Mutating a minibinder against the PE domain-containing protein of Amycolatopsis taiwanensis

Target sequence: MAEQFQFDPAPVDRAIARLNKLLEQVTRDAQRVGQLGHVTRPGDAPDTLAFHGKLTSSMSRLADQHQAFAQAVEAQIERLQLVKQQYTKTDQSAAAQLGGYR

Starting binder: DIKEEARKILERLEEAIKIYKSAVKAFKNSPDPGARKKYRKVVAKLEELEKSYERYKEIYEAL

Co-folded model of the target and the binder:
Amino acid sequence: MAEQFQFDPAPVDRAIARLNKLLEQVTRDAQRVGQLGHVTRPGDAPDTLAFHGKLTSSMSRLADQHQAFAQAVEAQIERLQLVKQQYTKTDQSAAAQLGGYR
Amino acid sequence: DIKEEARKILERLEEAIKIYKSAVKAFKNSPDPGARKKYRKVVAKLEELEKSYERYKEIYEAL
């Protein structure tokens, strides 16, 4: 009887925590990719100029992909938070109706 | 889709690693002392990319 109206948020909270940890890692990686893009200065060695454009373009695409991944993770966190809020509200409404408070 | 975005990161990392490996070969064969200093920096960046690839492979497989 009592189990019908219990919402356990722990699995959802663990999923959100895992996604937040992933988001932190991806954010750090995006910053690091920006630093990797400063690998070559054309004035130092002539043979490095042939790779400068390819390295810069590749790092730019990698940075863009990190940002897309971070956005997808953020969207999933938001969806899970909404699901948790909806279950909490449903649980509280059902408990109030059955509890007969007064 | 989070799993698809992780797959795309792996694809971009593979592309970057290939380019960095080519740069390592070019810098290693240069007789210029300045190129030897840049060689060590390029190798260090390649190692960072390879470590990042391993991390995202684990992330992808867990998703």

All structures and outcomes here are computed predictions, untested by experiment.

Round 1. In the binder's first helix, I2 rests against target F69, A72, V73 and Q76, and A6 against target F69. Is I2V/A6Q predicted to strengthen binding?

Result: No, it probably weakens it greatly. Neither new residue keeps a steady contact, and the binder shifts, losing contacts as far away as target T48 and F51. Valine may be too short for this largely nonpolar patch, or glutamine too polar.

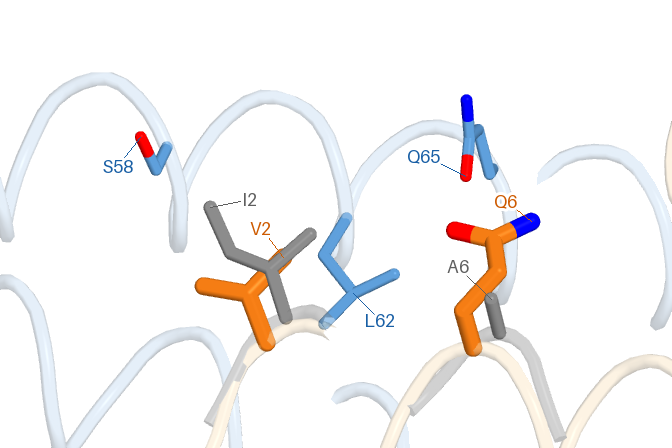
I2V/A6Q near target S58, L62 and Q65, with the old binder overlaid on the new pose, old side chains gray, new ones orange and target residues blue. These views use one predicted model apiece and draw its polar contacts as dashes; the text counts only contacts that most of the models share.

Round 2. Binder A6 touches target F69, while binder Y20 lies against target L55 and M59 and hydrogen-bonds to the target's L36 backbone. Is A6L/Y20F positive, negative or null for predicted affinity?

Result: Negative, most likely. L6 still meets target F69, and F20 adds target V39 but lacks the hydroxyl for the hydrogen bond. That loss or crowding at position 6 could be responsible.

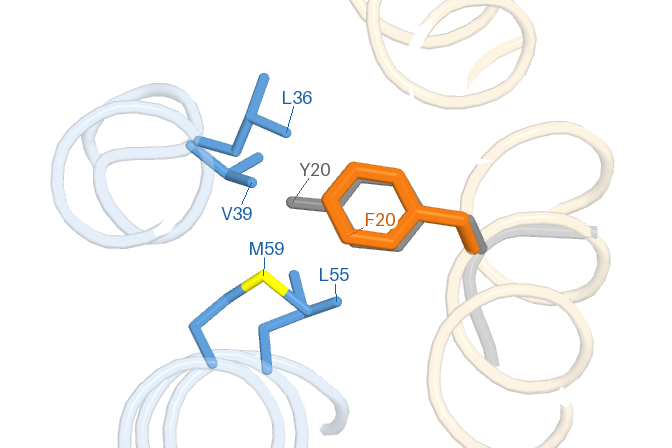
Y20F with target L36, V39, L55 and M59.

Round 3. Binder A26 touches target F51, and K45, in the binder's second helix, hydrogen-bonds to the backbone of target Q35 and L36. Where does A26L/K45E stand against the starting design in predicted binding?

Result: Ahead, and it becomes the current lead. L26 meets target F51, and E45 touches target L36 without those hydrogen bonds. Binder K41 and L63 gain contacts with target V39 and F69, respectively. Leucine may cover the aromatic ring better than alanine, though neither mutation is tested alone.

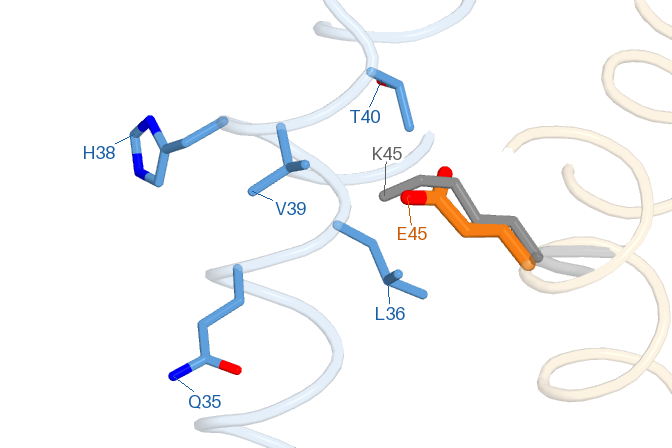
K45E with target Q35, L36, H38, V39 and T40.

Round 4. Binder I2 occupies the patch around target F69, and binder R12 lies along target R61, L62 and Q65. Is modelled binding diminished by I2L/R12L?

Result: No, it is about the same, so the current lead stays. Both leucines keep the old partners, and binder E15 forms a salt bridge with target R61. Removing a positive charge beside that arginine brings no evident net gain.

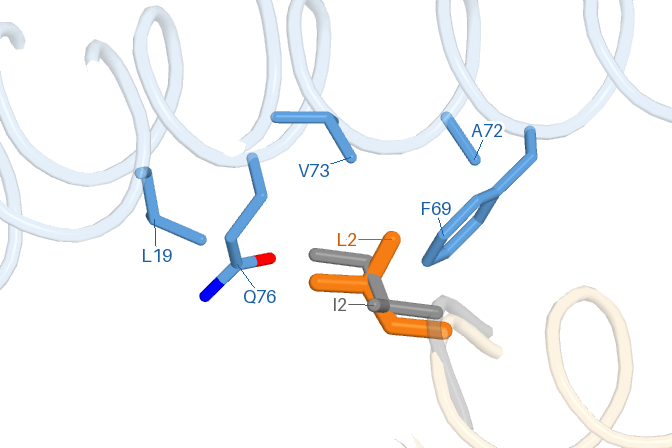
I2L with target L19, F69, A72, V73 and Q76.

Round 5. Binder K8 touches target Q65, and binder L26 touches target F51. Might K8R/L26F be expected to bind more poorly?

Result: No; binding should be similar, and neither mutation is kept. R8 retains target Q65, while F26 also reaches target D47 and T48. Binder L63 leaves target F69, which may offset the ring's wider coverage.

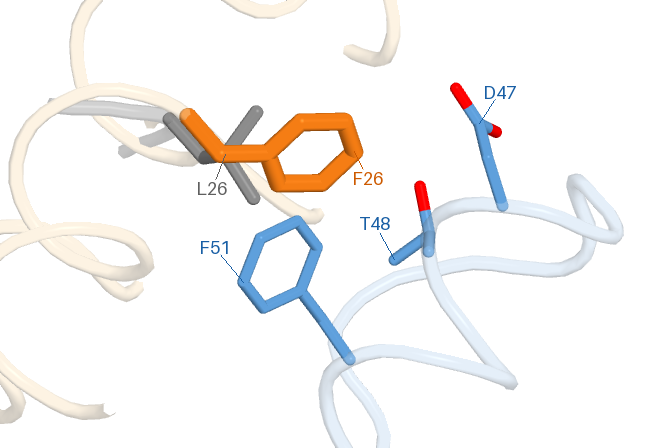
L26F with target D47, T48 and F51.

Round 6. Binder K8 meets target Q65, while binder E48 only grazes target R32 and L36. Is K8R/E48P likely to strengthen binding?

Result: No, it is predicted to be neutral. R8 again meets target Q65, and P48 has no lasting contact. Proline usually strains a helix, and the contacts do not explain its tolerance here.

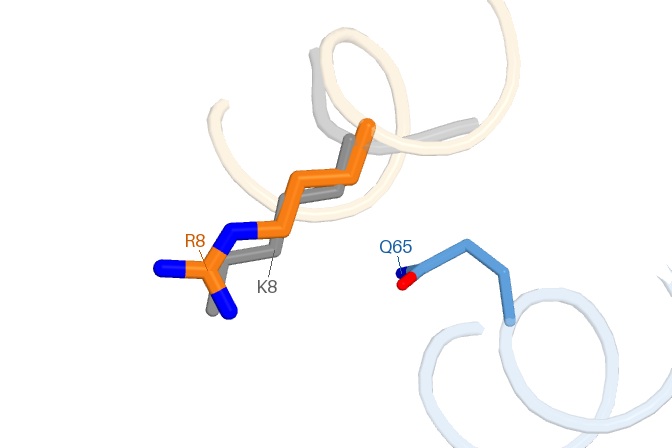
K8R with target Q65.

Round 7. Binder L13 sits against target L62, and binder E48 skims target R32 and L36. How does L13I/E48D rate for predicted affinity: positive, negative or null?

Result: Negative, most likely. I13 keeps target L62, D48 has no steady partner, and binder L63 leaves target F69. Both replacements favor helices less, but since position 48 tolerates proline, isoleucine's branching near the backbone is the likelier cause.

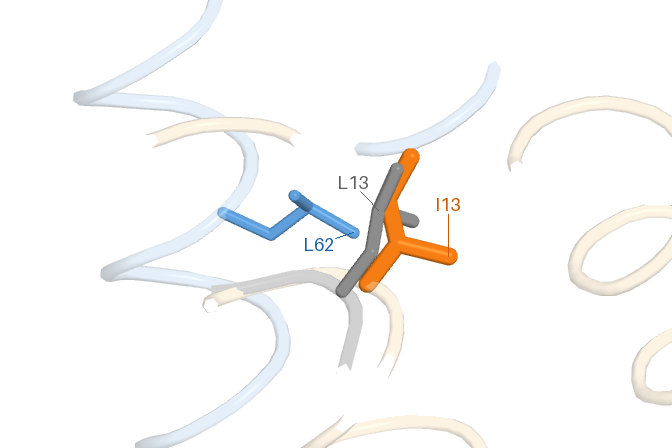
L13I with target L62.

Round 8. Binder I19 contacts target K54 and L55, and D32, in the binder's loop, sits near the similarly charged target D44. Where does I19V/D32N stand against the current lead in predicted binding?

Result: Level with it. V19 keeps both partners and adds target F51, while N32 makes no stable contact. Repulsion between the two aspartates seems to cost little.

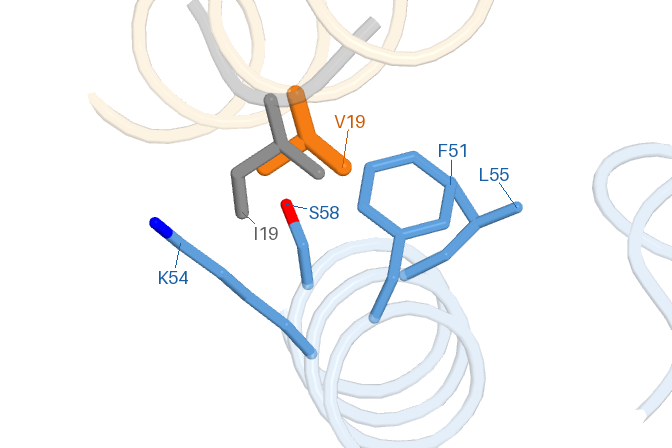
I19V with target F51, K54, L55 and S58.

Round 9. Binder L13 touches target L62, and binder I19 touches target K54 and L55. Is computed binding diminished in L13Y/I19K?

Result: No, it is essentially unchanged. Both keep their partners, and Y13 hydrogen-bonds to target H66 and K19 to target S58. These bonds may only repay the cost of displacing water and placing lysine near target R61.

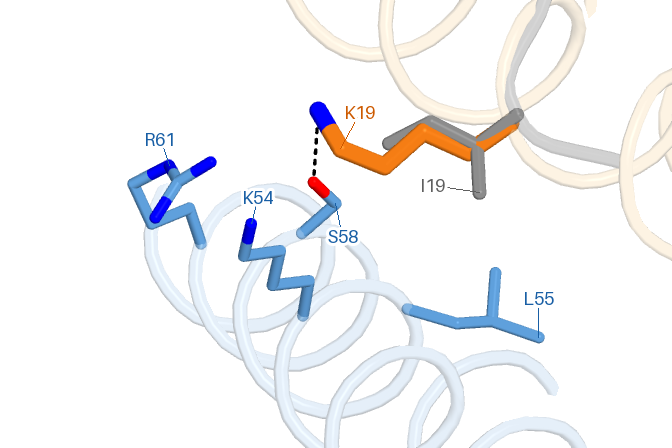
I19K with target K54, L55, S58 and R61.

Round 10. Binder R12 lines target R61, L62 and Q65, and binder Y20 covers target L55 and M59. Might R12K/Y20R be expected to bind more poorly?

Result: No; similar binding is predicted. K12 keeps all three partners, whereas R20 holds only target L55. New contacts, including binder A23 with target L55, may compensate.

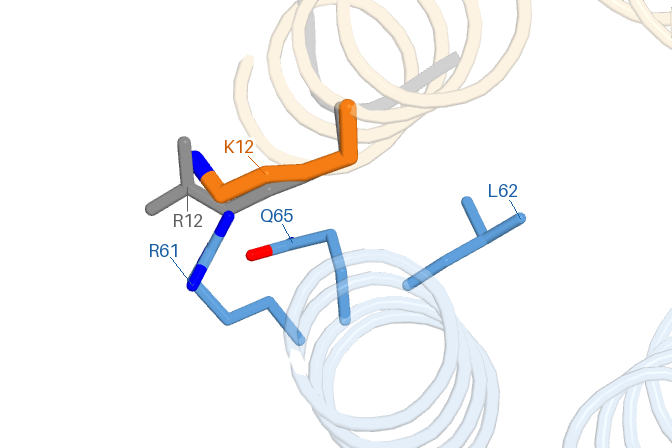
R12K with target R61, L62 and Q65.

Round 11. Binder I19 meets target K54 and L55, and binder E45 meets target L36. Is I19V/E45R predicted to strengthen binding?

Result: No, it is probably neutral. V19 trades target K54 for F51, and R45 touches target L36 and V39 while nearing the positive target R32. A negative charge at position 45 thus appears unnecessary.

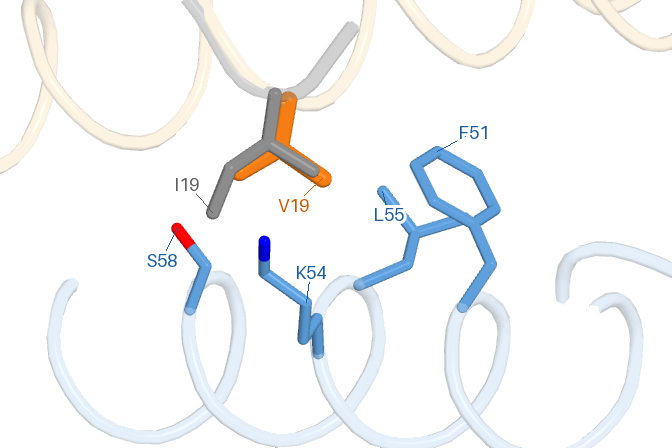
I19V with target F51, K54, L55 and S58.

Round 12. Binder E5 hydrogen-bonds to target Q65 and touches F69, while binder R55 forms a salt bridge with target D29, near R32. Is E5I/R55N positive, negative or null for modelled affinity?

Result: Strongly negative, most likely. I5 keeps only target F69, N55 merely brushes target Q25, and binder K8 loses target Q65. Removing a polar link from each helix plausibly explains the drop, though their shares cannot be separated.

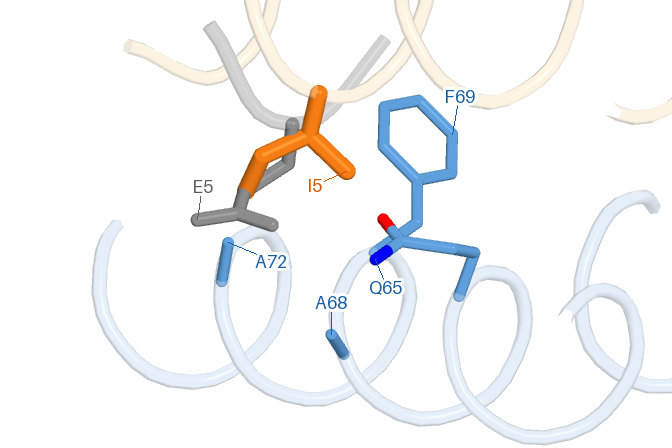
E5I with target Q65, A68, F69 and A72.

Round 13. Binder I9 nestles against target Q65, H66 and F69, and binder L26 against target F51. Where does I9T/L26Y stand relative to the current lead in predicted binding?

Result: Ahead, and both mutations are carried forward. T9 exchanges its packing for a hydrogen bond to target Q65. Y26 spans target D47, T48 and F51 and hydrogen-bonds to that threonine's backbone and side chain. Phenylalanine reaches the same residues without gain in round 5, so the hydroxyl may matter, but T9 could also be responsible.

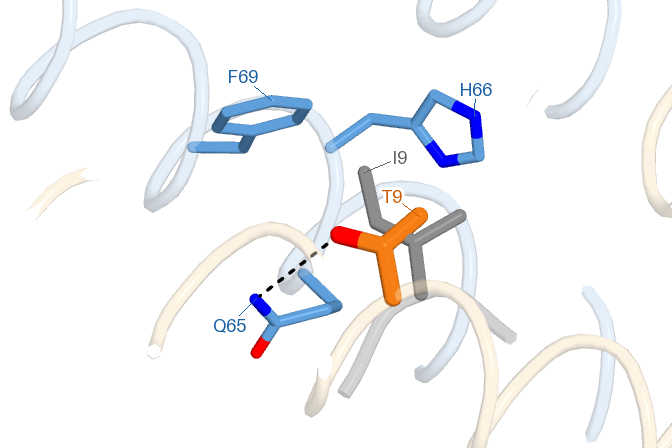
I9T with target Q65, H66 and F69.

Round 14. Binder E5 now has side-chain and backbone hydrogen bonds with target Q65 and touches F69 and A72; binder A6 also meets target F69. Is predicted binding diminished by E5L/A6G?

Result: Yes, greatly. L5 touches target A68 and F69 but keeps only the backbone bond, and G6 hardly reaches F69. Binder E48 and Y56 lose polar links to target R32 and D29, respectively. As in round 12, losing the acid at position 5 is a plausible cause, and glycine may loosen the helix.

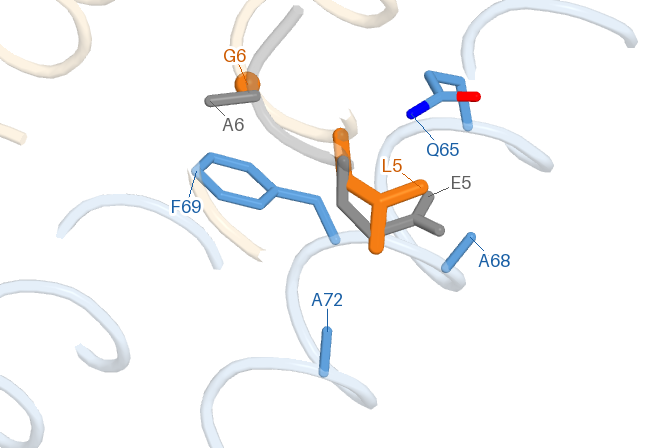
E5L/A6G with target Q65, A68, F69 and A72.

Round 15. Binder E5 engages target Q65, F69 and A72, and binder K41 hydrogen-bonds to the target's H38 backbone. Might E5D/K41R be expected to bind more poorly?

Result: No; binding should be similar. R41 only skims target H38 and V39. D5 keeps its packing and backbone bond but loses the side-chain bond to target Q65, suggesting that acidic character matters more than that particular bond.

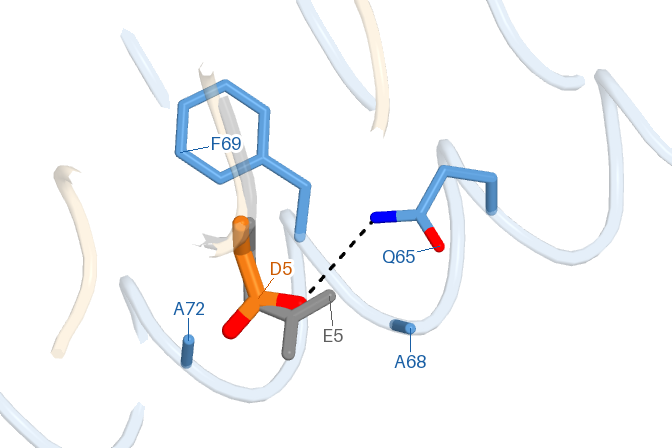
E5D with target Q65, A68, F69 and A72.

Round 16. Binder A16 lightly touches target S58, M59 and L62, while binder Y26 covers target D47, T48 and F51. Is A16Q/Y26L predicted to strengthen binding?

Result: No, it probably weakens it. Q16 engages all three neighbors and hydrogen-bonds to target S58. However, L26 loses target D47 and the bonds to T48, and binder D32 releases target A45. This fits a useful role for tyrosine, although glutamine could also crowd the interface.

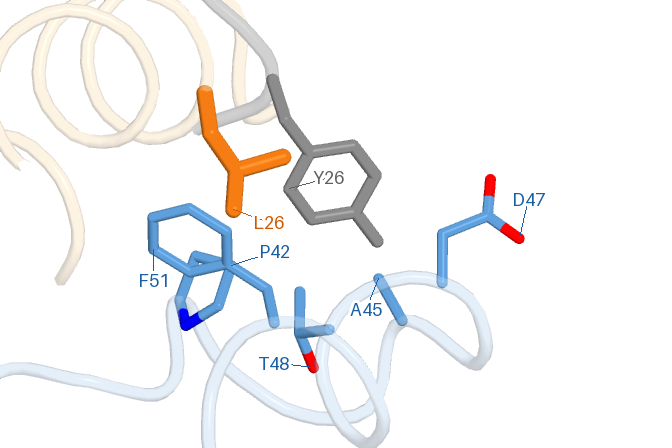
Y26L with target P42, A45, D47, T48 and F51.

Round 17. Binder I2 now touches target A72 and V73, and binder A6 touches target F69. How does I2L/A6G rate for predicted affinity: positive, negative or null?

Result: Null, most likely. G6 scarcely meets target F69, but binder L2 and L63 both reach that ring, perhaps compensating. This tolerance of glycine points toward E5L as the larger problem in round 14.

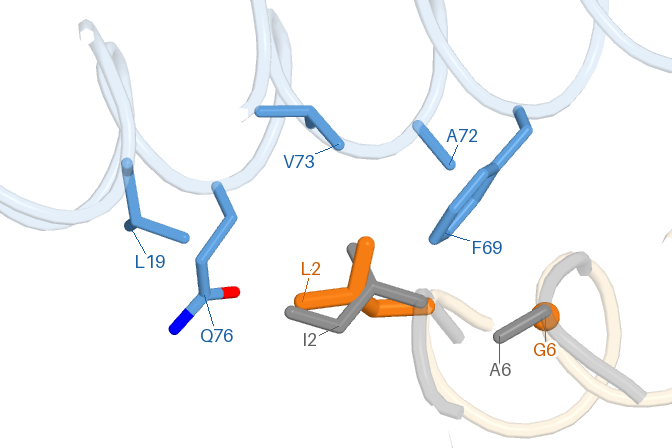
I2L/A6G with target L19, F69, A72, V73 and Q76.

Round 18. Binder K8 meets target Q65, and A35, in the binder's second helix, meets target T48. Where does K8L/A35E stand against the current lead in modelled binding?

Result: Level with it. L8 keeps target Q65, and E35 hydrogen-bonds to target T48. Repulsion from target D44 and the binder loop's lost hold on target A45 may cancel any benefit.

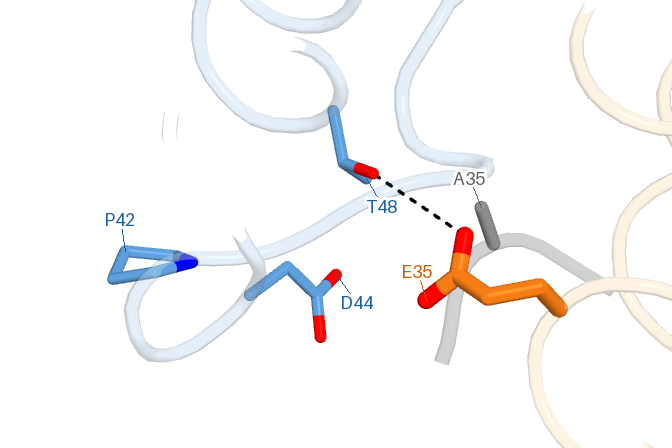
A35E with target P42, D44 and T48.

Round 19. Binder K8 touches target Q65, and binder R12 touches target L62 and Q65, close to R61. Is predicted binding diminished in K8A/R12N?

Result: No, it is about the same, and the current lead stands. Both shorter residues still meet target Q65, although N12 loses target L62. Neither position seems to need a long, positive side chain.

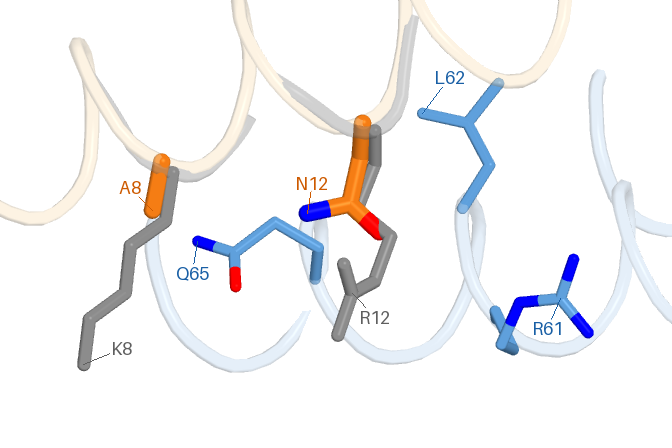
K8A/R12N with target R61, L62 and Q65.

The best design overall carries I9T/A26Y/K45E, from rounds 3 and 13. Its interface is confidently modelled, and it is predicted to bind better than the starting design.

Final binder: DIKEEARKTLERLEEAIKIYKSAVKYFKNSPDPGARKKYRKVVAELEELEKSYERYKEIYEAL

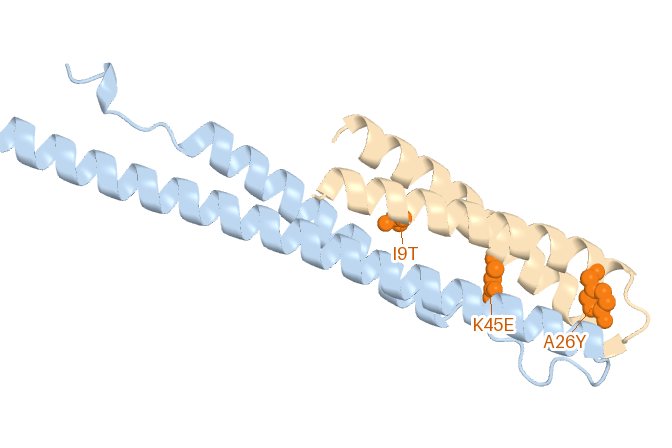
The final complex, with the target pale blue, the binder pale orange and the I9T/A26Y/K45E side chains as orange spheres.

The predictions favor a binder that covers the target's nonpolar surface from F51 through L55 and L62 to F69, with polar links alongside. On the binder's first helix, that means isoleucine or leucine at 2, an acid at 5, a small residue at 6, and leucine or tyrosine at 13. They also favor threonine at 9 together with tyrosine at 26, which hydrogen-bond to target Q65 and T48, respectively. On the second helix, R55 and Y56 hold target D29 and seem worth preserving, though Y56 is never varied. Binder positions 8, 12, 19, 45 and 48 accept quite different side chains.

The predictions most strongly disfavor the variants that put a hydrophobic residue at binder position 5, one of which also removes the R55 salt bridge, and the pairing of valine at 2 with glutamine at 6. They also count against A6L/Y20F, L13I/E48D and A16Q/Y26L. Because every mutation comes with a partner, each single-position preference remains an inference.